# Swaps in an antibody Fv against a Rubritalea S1-like domain-containing protein

The target is an S1-like domain-containing protein from Rubritalea, possibly just one domain of it.

Target sequence: MKDAPIRTTATITAKRDDGETFIVTLPNGKTSLGHSQIKHKDYRDSLEIGDTVTVEMTPFDFEKARIIPTPAE

Starting Fv, numbered sequentially along each chain: VH: QVQLPESGPRLVKPSETLSLTCSVSGESISNSFYYWTWIRQHPGKGLEWIGNIQYSGTANYSPSLKTRLTISIDTSKNQFYLRLNSATAADTAVYYCARLHVVMDKDRGIYVQFDVWGQGTTVTVSS VL: DIVMTQSPLSLPVTPGEPASISCRSSQSLVRSDGNSYLDWYLQKPGQSPQLLIYLASNRASGVPDRFSGSGSGTYFTLKISRVEAEDVGVYYCMQGFQAPLTFGQGTKVEIK

Folding the sequences together gives this model.
Amino acid sequence: MKDAPIRTTATITAKRDDGETFIVTLPNGKTSLGHSQIKHKDYRDSLEIGDTVTVEMTPFDFEKARIIPTPAE
Amino acid sequence: QVQLPESGPRLVKPSETLSLTCSVSGESISNSFYYWTWIRQHPGKGLEWIGNIQYSGTANYSPSLKTRLTISIDTSKNQFYLRLNSATAADTAVYYCARLHVVMDKDRGIYVQFDVWGQGTTVTVSS
Amino acid sequence: DIVMTQSPLSLPVTPGEPASISCRSSQSLVRSDGNSYLDWYLQKPGQSPQLLIYLASNRASGVPDRFSGSGSGTYFTLKISRVEAEDVGVYYCMQGFQAPLTFGQGTKVEIK
């Protein structure tokens, strides 16, 4: 029943108080709650306001954005 | 200009498999913002969503058809397909392919819409 | 599945007069962003469906301003302020809130 996620870029525009989540700004200028999987903890901890990241979003749940490491070629 | 012509046999015998192809022209089928969709319309009736597929190969099906239905995609041919097993007269309809677009809009946010439709192909299931 | 129910199913109209079509969903179509994920499509005779209204009240590109949508949550209305002959066809509401996407039964608008 789960659709494959959409994938797009976003910009870190704030860090939340928990140190684990972010506010990301999507290409349309709207914001979403950015989070990452625990297996990407070191990548998450390297992120700063202004960084461009790759996010995945599940259709019909666009308030949340999963931050993933930018795919290497 | 994006076009979605449907093709396939127009007459199918009962118990046989209904098979259709949607050929996507004017753009690549490989886009995470698009869900390639089959919709049908029975004679004198309304629209029925059948299912969709994303370029990754992940498909979703109408619960009422799921046990007989396969939707597949071939990104190298820029095509996606409908296969409906064990056809009956109840499957007689006009079949449309349509593009469901996940729109990211500055003013309205994120929403979906069917923004491109094929012209439709009539499939008759009859002896 | 979200059931979409339209009323009326047949709507004979006189050109120049207003028309109104209602659509009810079996559950709320509102998300936390405040949008109601309800669209209207028009299928003119012999044509494929075309988008008319999205997110309950927004006209798609090229749609005349005599068409307006309203409503929120579970009850929605499409209005034509002055029906023209070119407005004949079948009108469908559709919910874009969750899969599977579902349509109303359609309202056939025709000149009487």
């Amino acid at each position: 029943m789960k659709d494959a996620p959409i994938r797009t870029t976003a910009t870190i525009t704030a860090k939340r108080d928990d140190g684990e989540t972010f506010i990301v700004t999507l290409p349309n200028g709207k914001t979403s709650l950015g989070h990452s999987q625990i297996k990407h903890k070191d990548y998450r901890d390297s992120l700063e306001i202004g960084d461009t990241v790759t996010v995945e979003m599940t259709p019909f749940d666009f308030e949340k954005a999963r931050i993933i490491p930018t795919p290497a070629e | 200009q994006v076009q979605l012509p449907e093709s396939g046999p127009r007459l199918v015998k009962p118990s046989e498999t209904l098979s259709l192809t949607c050929s996507v022209s004017g753009e690549s089928i490989s886009n995470s913002f698009y869900y390639w969709t089959w919709i049908r319309q029975h004679p004198g009736k309304g629209l029925e969503w059948i299912g969709n597929i994303q370029y990754s190969g992940t498909a979703n099906y109408s619960p009422s058809l799921k046990t007989r239905l396969t939707i597949s995609i071939d990104t190298s041919k820029n095509q996606f397909y409908l296969r409906l097993n064990s056809a009956t007269a109840a499957d007689t309809a006009v079949y449309y392919c349509a593009r469901l677009h996940v729109v990211m809009d500055k003013d309205r946010g994120i929403y979906v819409q069917f923004d491109v439709w094929g012209q439709g192909t009539t499939v008759t299931v009859s002896s | 599945d979200i059931v979409m129910t339209q009323s009326p199913l047949s709507l004979p109209v006189t050109p120049g007069e207003p028309a109104s079509i209602s659509c009810r969903s079996s559950q709320s179509l509102v998300r936390s962003d405040g949008n109601s994920y309800l669209d209207w499509y028009l299928q003119k005779p012999g044509q494929s469906p075309q988008l008319l209204i999205y997110l309950a009240s927004n006209r798609a590109s090229g749609v005349p301003d005599r068409f307006s949508g309203s409503g929120s949550g579970t009850y929605f209305t499409l209005k034509i302020s002055r029906v023209e002959a070119e407005d004949v066809g079948v009108y469908y509401c559709m919910q874009g809130f969750q899969a599977p996407l579902t349509f109303g039964q359609g309202t056939k608008v025709e000149i009487k």

All structures and binding effects here are computed predictions rather than measurements.

## Trial 1: VH S32M+F33M

After VH S32M+F33M, the binder is predicted to lose much affinity relative to the template, the best design to date and for now the starting Fv. Both CDR-H1 residues originally lie against target I6. VH S32 also hydrogen-bonds to the target R7 backbone, and VH F33 touches target T8. The variant cannot be placed reliably, and neither methionine can be blamed separately.

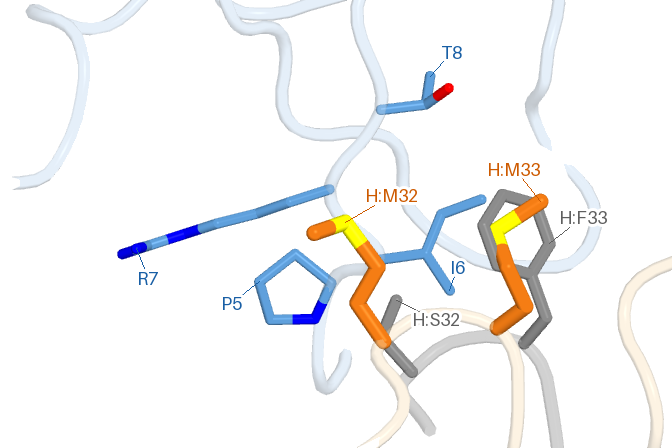
VH S32M+F33M near target I6, R7 and T8, with old side chains gray, new ones orange and target residues blue. Throughout, dashed lines are the polar contacts of just the one model drawn; the description keeps to bonds found in a majority of the models.

## Trial 2: VH Y35H+K106Y

Built from the template, VH Y35H+K106Y is a far weaker predicted binder. VH Y35 in CDR-H1 contacts target D3 and P59 and hydrogen-bonds to the target A4 backbone. In CDR-H3, the VH K106 backbone bonds to target K30. No dependable binding geometry emerges, and either swap could be responsible.

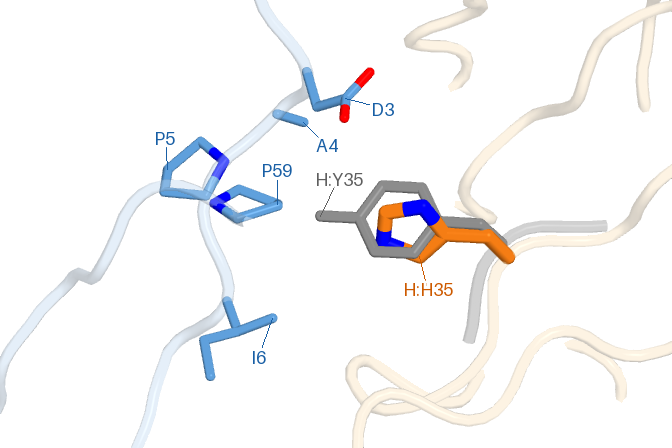
VH Y35H, overlaid on the template's pose, near target D3, A4 and P59.

## Trial 3: VH F33R

In the template, VH F33R seems strongly unfavorable to predicted binding. The variant's placement is uncertain, but a flexible, charged arginine is probably a poor substitute for a flat ring against nonpolar target I6.

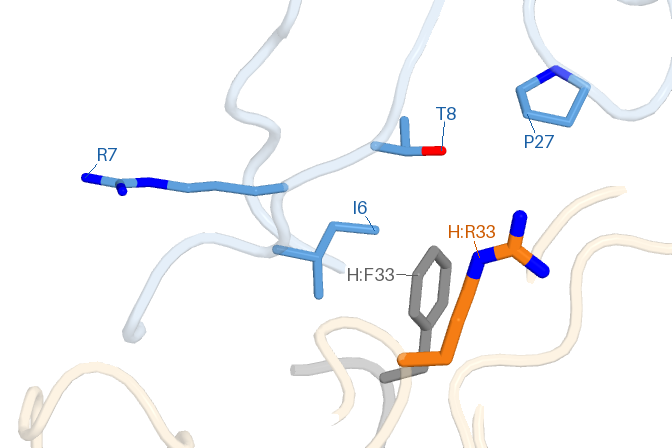
VH F33R beside target I6, R7 and T8.

## Trial 4: VH S32V

When VH S32V enters the template, modelled binding is greatly weakened. Valine might seem a natural partner for target I6, yet no reliable complex results. It lacks the hydroxyl that likely bonds to the target R7 backbone, and its branching may crowd the site.

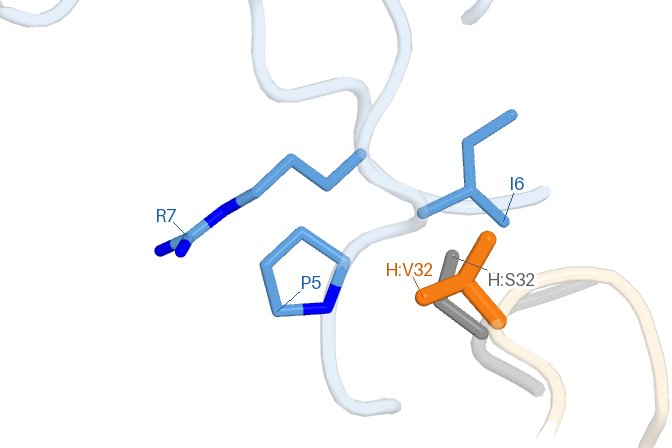
VH S32V, overlaid on the template's pose, beside target P5, I6 and R7.

## Trial 5: VH S32K

If VH S32K is applied, binding is expected to fall sharply, again without a trustworthy pose. Lysine can donate hydrogen bonds, but from the end of a long chain. Together with valine, this suggests the position needs a short polar group.

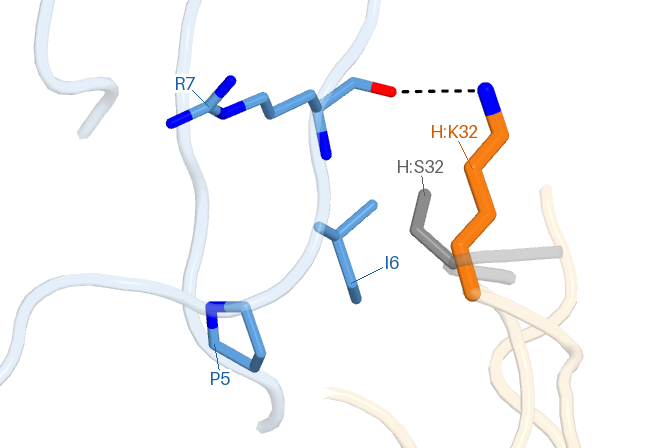
VH S32K beside target P5, I6 and R7.

## Trial 6: VH Y35F

After VH Y35F, the binder shows a large predicted loss in affinity. The variant cannot be positioned with confidence, although only a hydroxyl is removed. That group's likely bond to the target A4 backbone appears important, since the ring alone does not suffice.

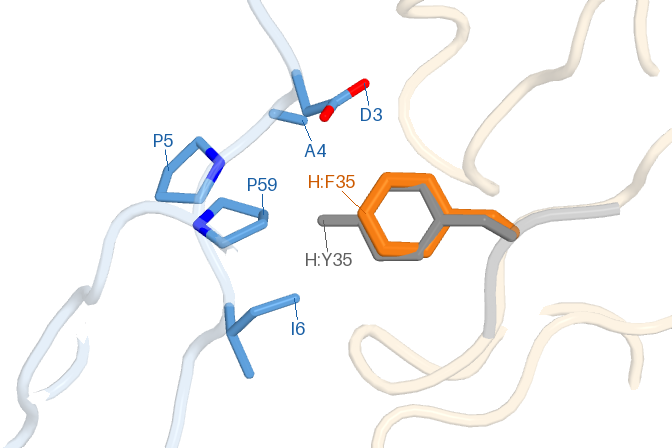
VH Y35F near target D3, A4 and P59.

## Trial 7: VH T58G

The VH T58G variant is a stronger predicted binder than the template. Threonine in CDR-H2 rests against target A4, whereas glycine only grazes it. Reduced contact does not itself explain a gain, though removing bulk or freeing the backbone may help the loop settle. This variant becomes the template.

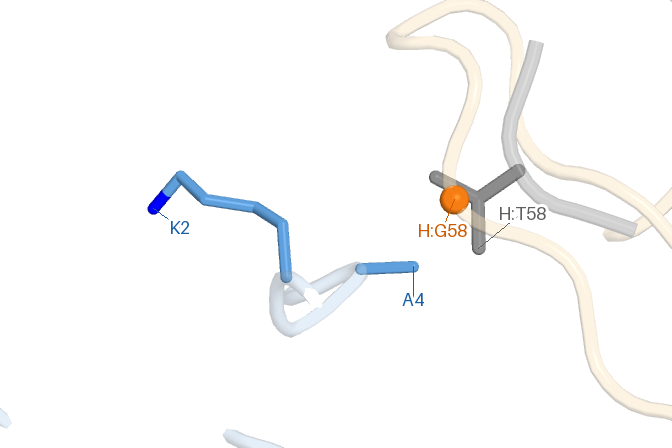
VH T58G near target K2 and A4.

## Trial 8: VH F33L+G58H

It seems that VH F33L+G58H is highly unfavorable to computed binding. Leucine removes the ring lying against target I6, while histidine adds bulk beside target A4. Either could hurt, and with no credible pose their effects cannot be separated.

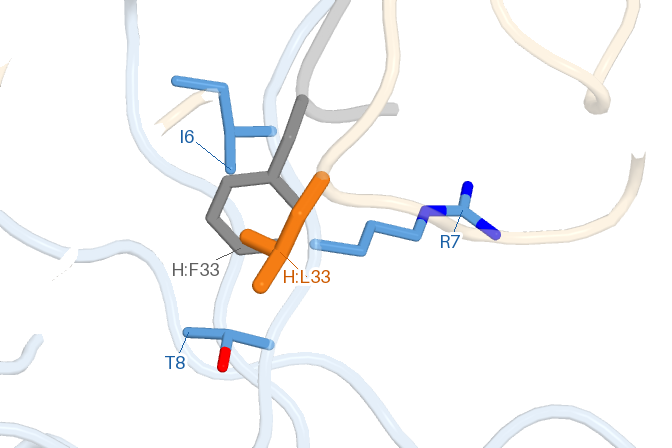
VH F33L beside target I6, R7 and T8.

## Trial 9: VL R31F

When VL R31F is introduced, predicted binding is much weakened. This CDR-L1 arginine lies against target F60 and hydrogen-bonds to its backbone. Phenylalanine loses both interactions and meets target D61 and E63 instead. A nonpolar ring probably suits these acidic neighbors poorly.

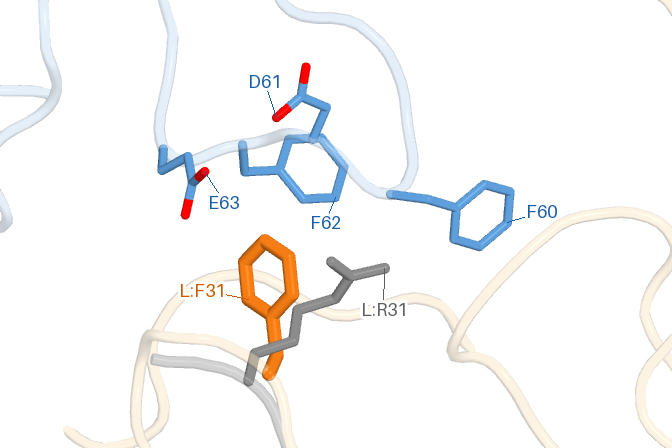
VL R31F near target F60, D61 and E63.

## Trial 10: VH G109S + VL G96N

If VH G109S + VL G96N is applied, binding is expected to go up. In CDR-H3, VH G109 only brushes target N28 and K30, while the serine's backbone hydrogen-bonds to target N28. VL position 96, in CDR-L3, skims target F60 before and after.

Nearby, VH R108 gains contact with target G29 and K30, and VH I110 with target K30, while VH K106 loses its backbone bond to that lysine. CDR-H3 may be seating better, but neither swap can take sole credit. Both join the template.

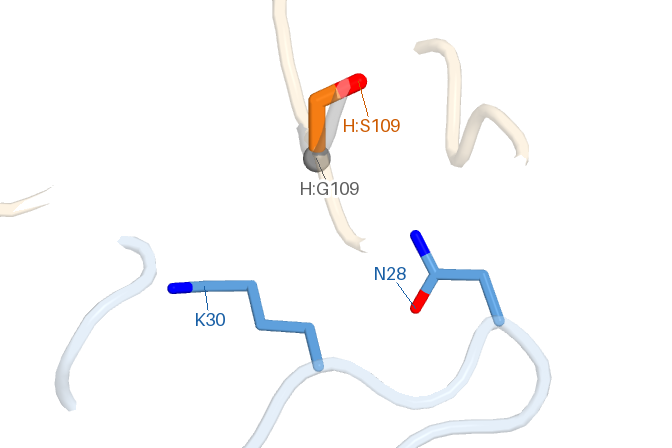
VH G109S near target N28 and K30.

## Trial 11: VH Y34Q

After VH Y34Q, predicted affinity is about level with the template. Neither side chain at this CDR-H1 position touches the target consistently, which may explain the tolerance. Neighboring VH F33 regains contact with target T8 without clear benefit, and the swap is not kept.

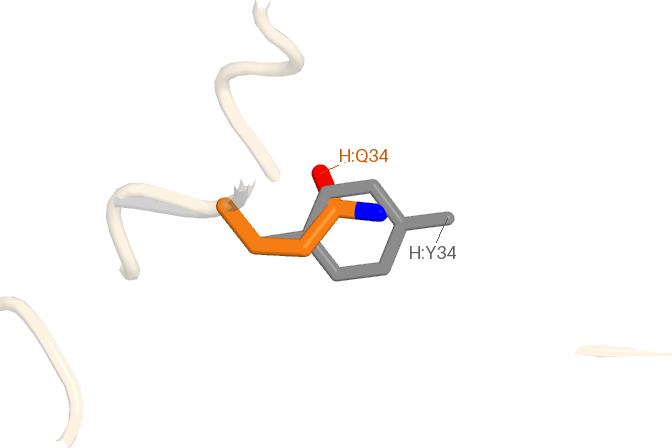
VH Y34Q, with no target residue close enough to be drawn.

## Trial 12: VH F33Y

Built from the template, VH F33Y is the weaker predicted binder. Tyrosine keeps the contact with target I6 and adds a hydrogen bond to target T8. However, VH S32 loses contact with target I6, and VH Y35 with target M1. Accommodating the hydroxyl may shift CDR-H1, costing more than the new bond returns.

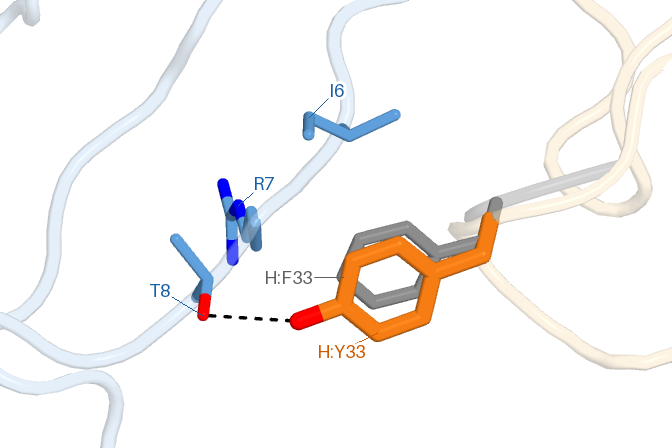
VH F33Y beside target I6, R7 and T8.

## Trial 13: VH F33S

Placing VH F33S in the template appears very unfavorable to predicted binding. No convincing complex is found. Serine is probably too small and polar to cover target I6 as the ring does.

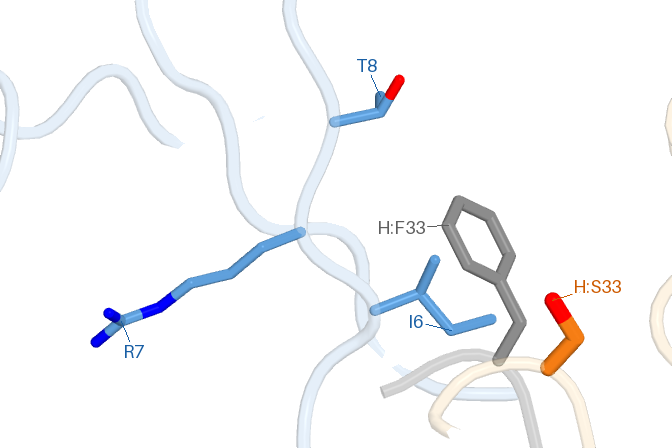
VH F33S beside target I6, R7 and T8.

## Trial 14: VH Q54Y+R108Y

When VH Q54Y+R108Y is introduced, computed binding is severely weakened. VH Q54 in CDR-H2 touches target A4 and hydrogen-bonds to the backbone of target A4 and P5. VH R108 lies along target G29 and K30. Rigid rings may fit these sites poorly, but the pose is unresolved and neither swap is isolated.

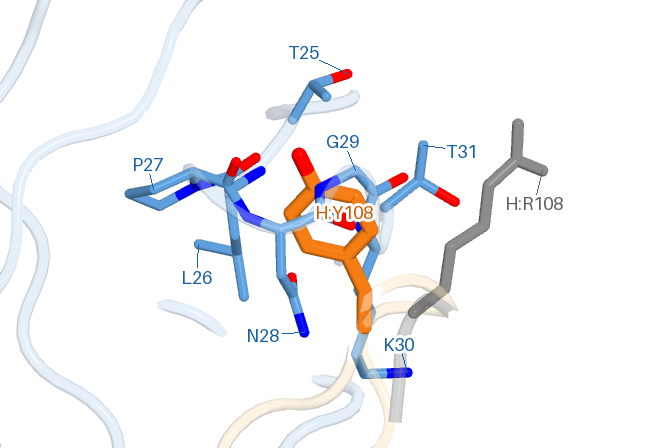
VH R108Y, overlaid on the template's pose, near target N28, G29 and K30.

## Trial 15: VH Y111F

If VH Y111F is applied, binding is predicted to rise. Neither ring at this CDR-H3 position holds a lasting target contact, and VH N60 loses a hydrogen bond to the target M1 backbone. The contacts therefore do not explain the gain. The swap joins the template.

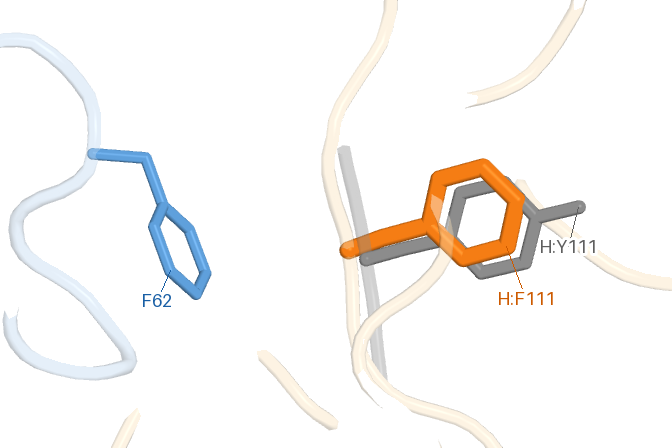
VH Y111F near target F62.

## Trial 16: VH V102T

After VH V102T, the binder shows a predicted loss in affinity. Both side chains at this CDR-H3 position contact target I6 and F62. Threonine has valine's shape but replaces a methyl with a hydroxyl, which is probably costly to bury between nonpolar partners. Valine stays.

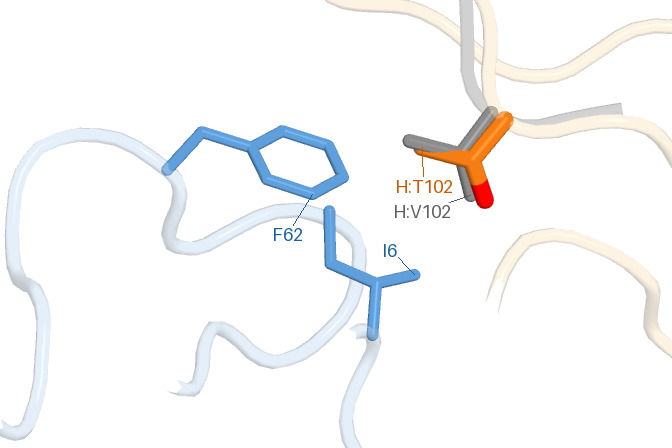
VH V102T beside target I6 and F62.

## The final design

The best design carries VH T58G+G109S+Y111F and VL G96N. It is predicted to bind far better than the starting Fv, with a confidently modelled interface.

Final sequence: VH: QVQLPESGPRLVKPSETLSLTCSVSGESISNSFYYWTWIRQHPGKGLEWIGNIQYSGGANYSPSLKTRLTISIDTSKNQFYLRLNSATAADTAVYYCARLHVVMDKDRSIFVQFDVWGQGTTVTVSS VL: DIVMTQSPLSLPVTPGEPASISCRSSQSLVRSDGNSYLDWYLQKPGQSPQLLIYLASNRASGVPDRFSGSGSGTYFTLKISRVEAEDVGVYYCMQNFQAPLTFGQGTKVEIK

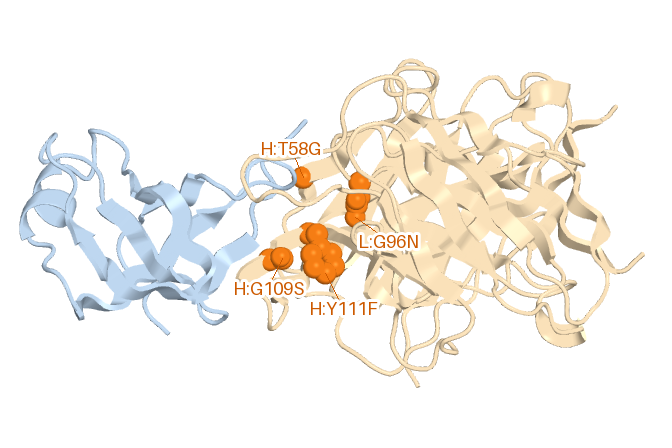
The final complex, with the target pale blue, the binder pale orange and side chains changed from the start as orange spheres.

## What this target wants

The predictions favor nonpolar cover for target I6 and F62: phenylalanine at VH 33 against the first, and valine at VH 102 against both. They also favor polar groups that reach the target's backbone, with VH S32 bonding to target R7, VH Y35 to target A4 and VL R31 to target F60.

Other modelled contacts lack individual tests. VH Q54 bonds to the target P5 backbone, VH V112 and VL L101 flank target F60, and VH M104, D105 and R108 to I110 engage the target's N28 to K30 stretch.

Glycine at VH 58, phenylalanine at VH 111 and the pairing of VH S109 with VL N96 are also favored, for less certain reasons. The predictions argue against enlarging VH S32, replacing VH F33, removing the hydrogen-bonding groups of VH Y35 or VL R31, and burying a hydroxyl at VH 102.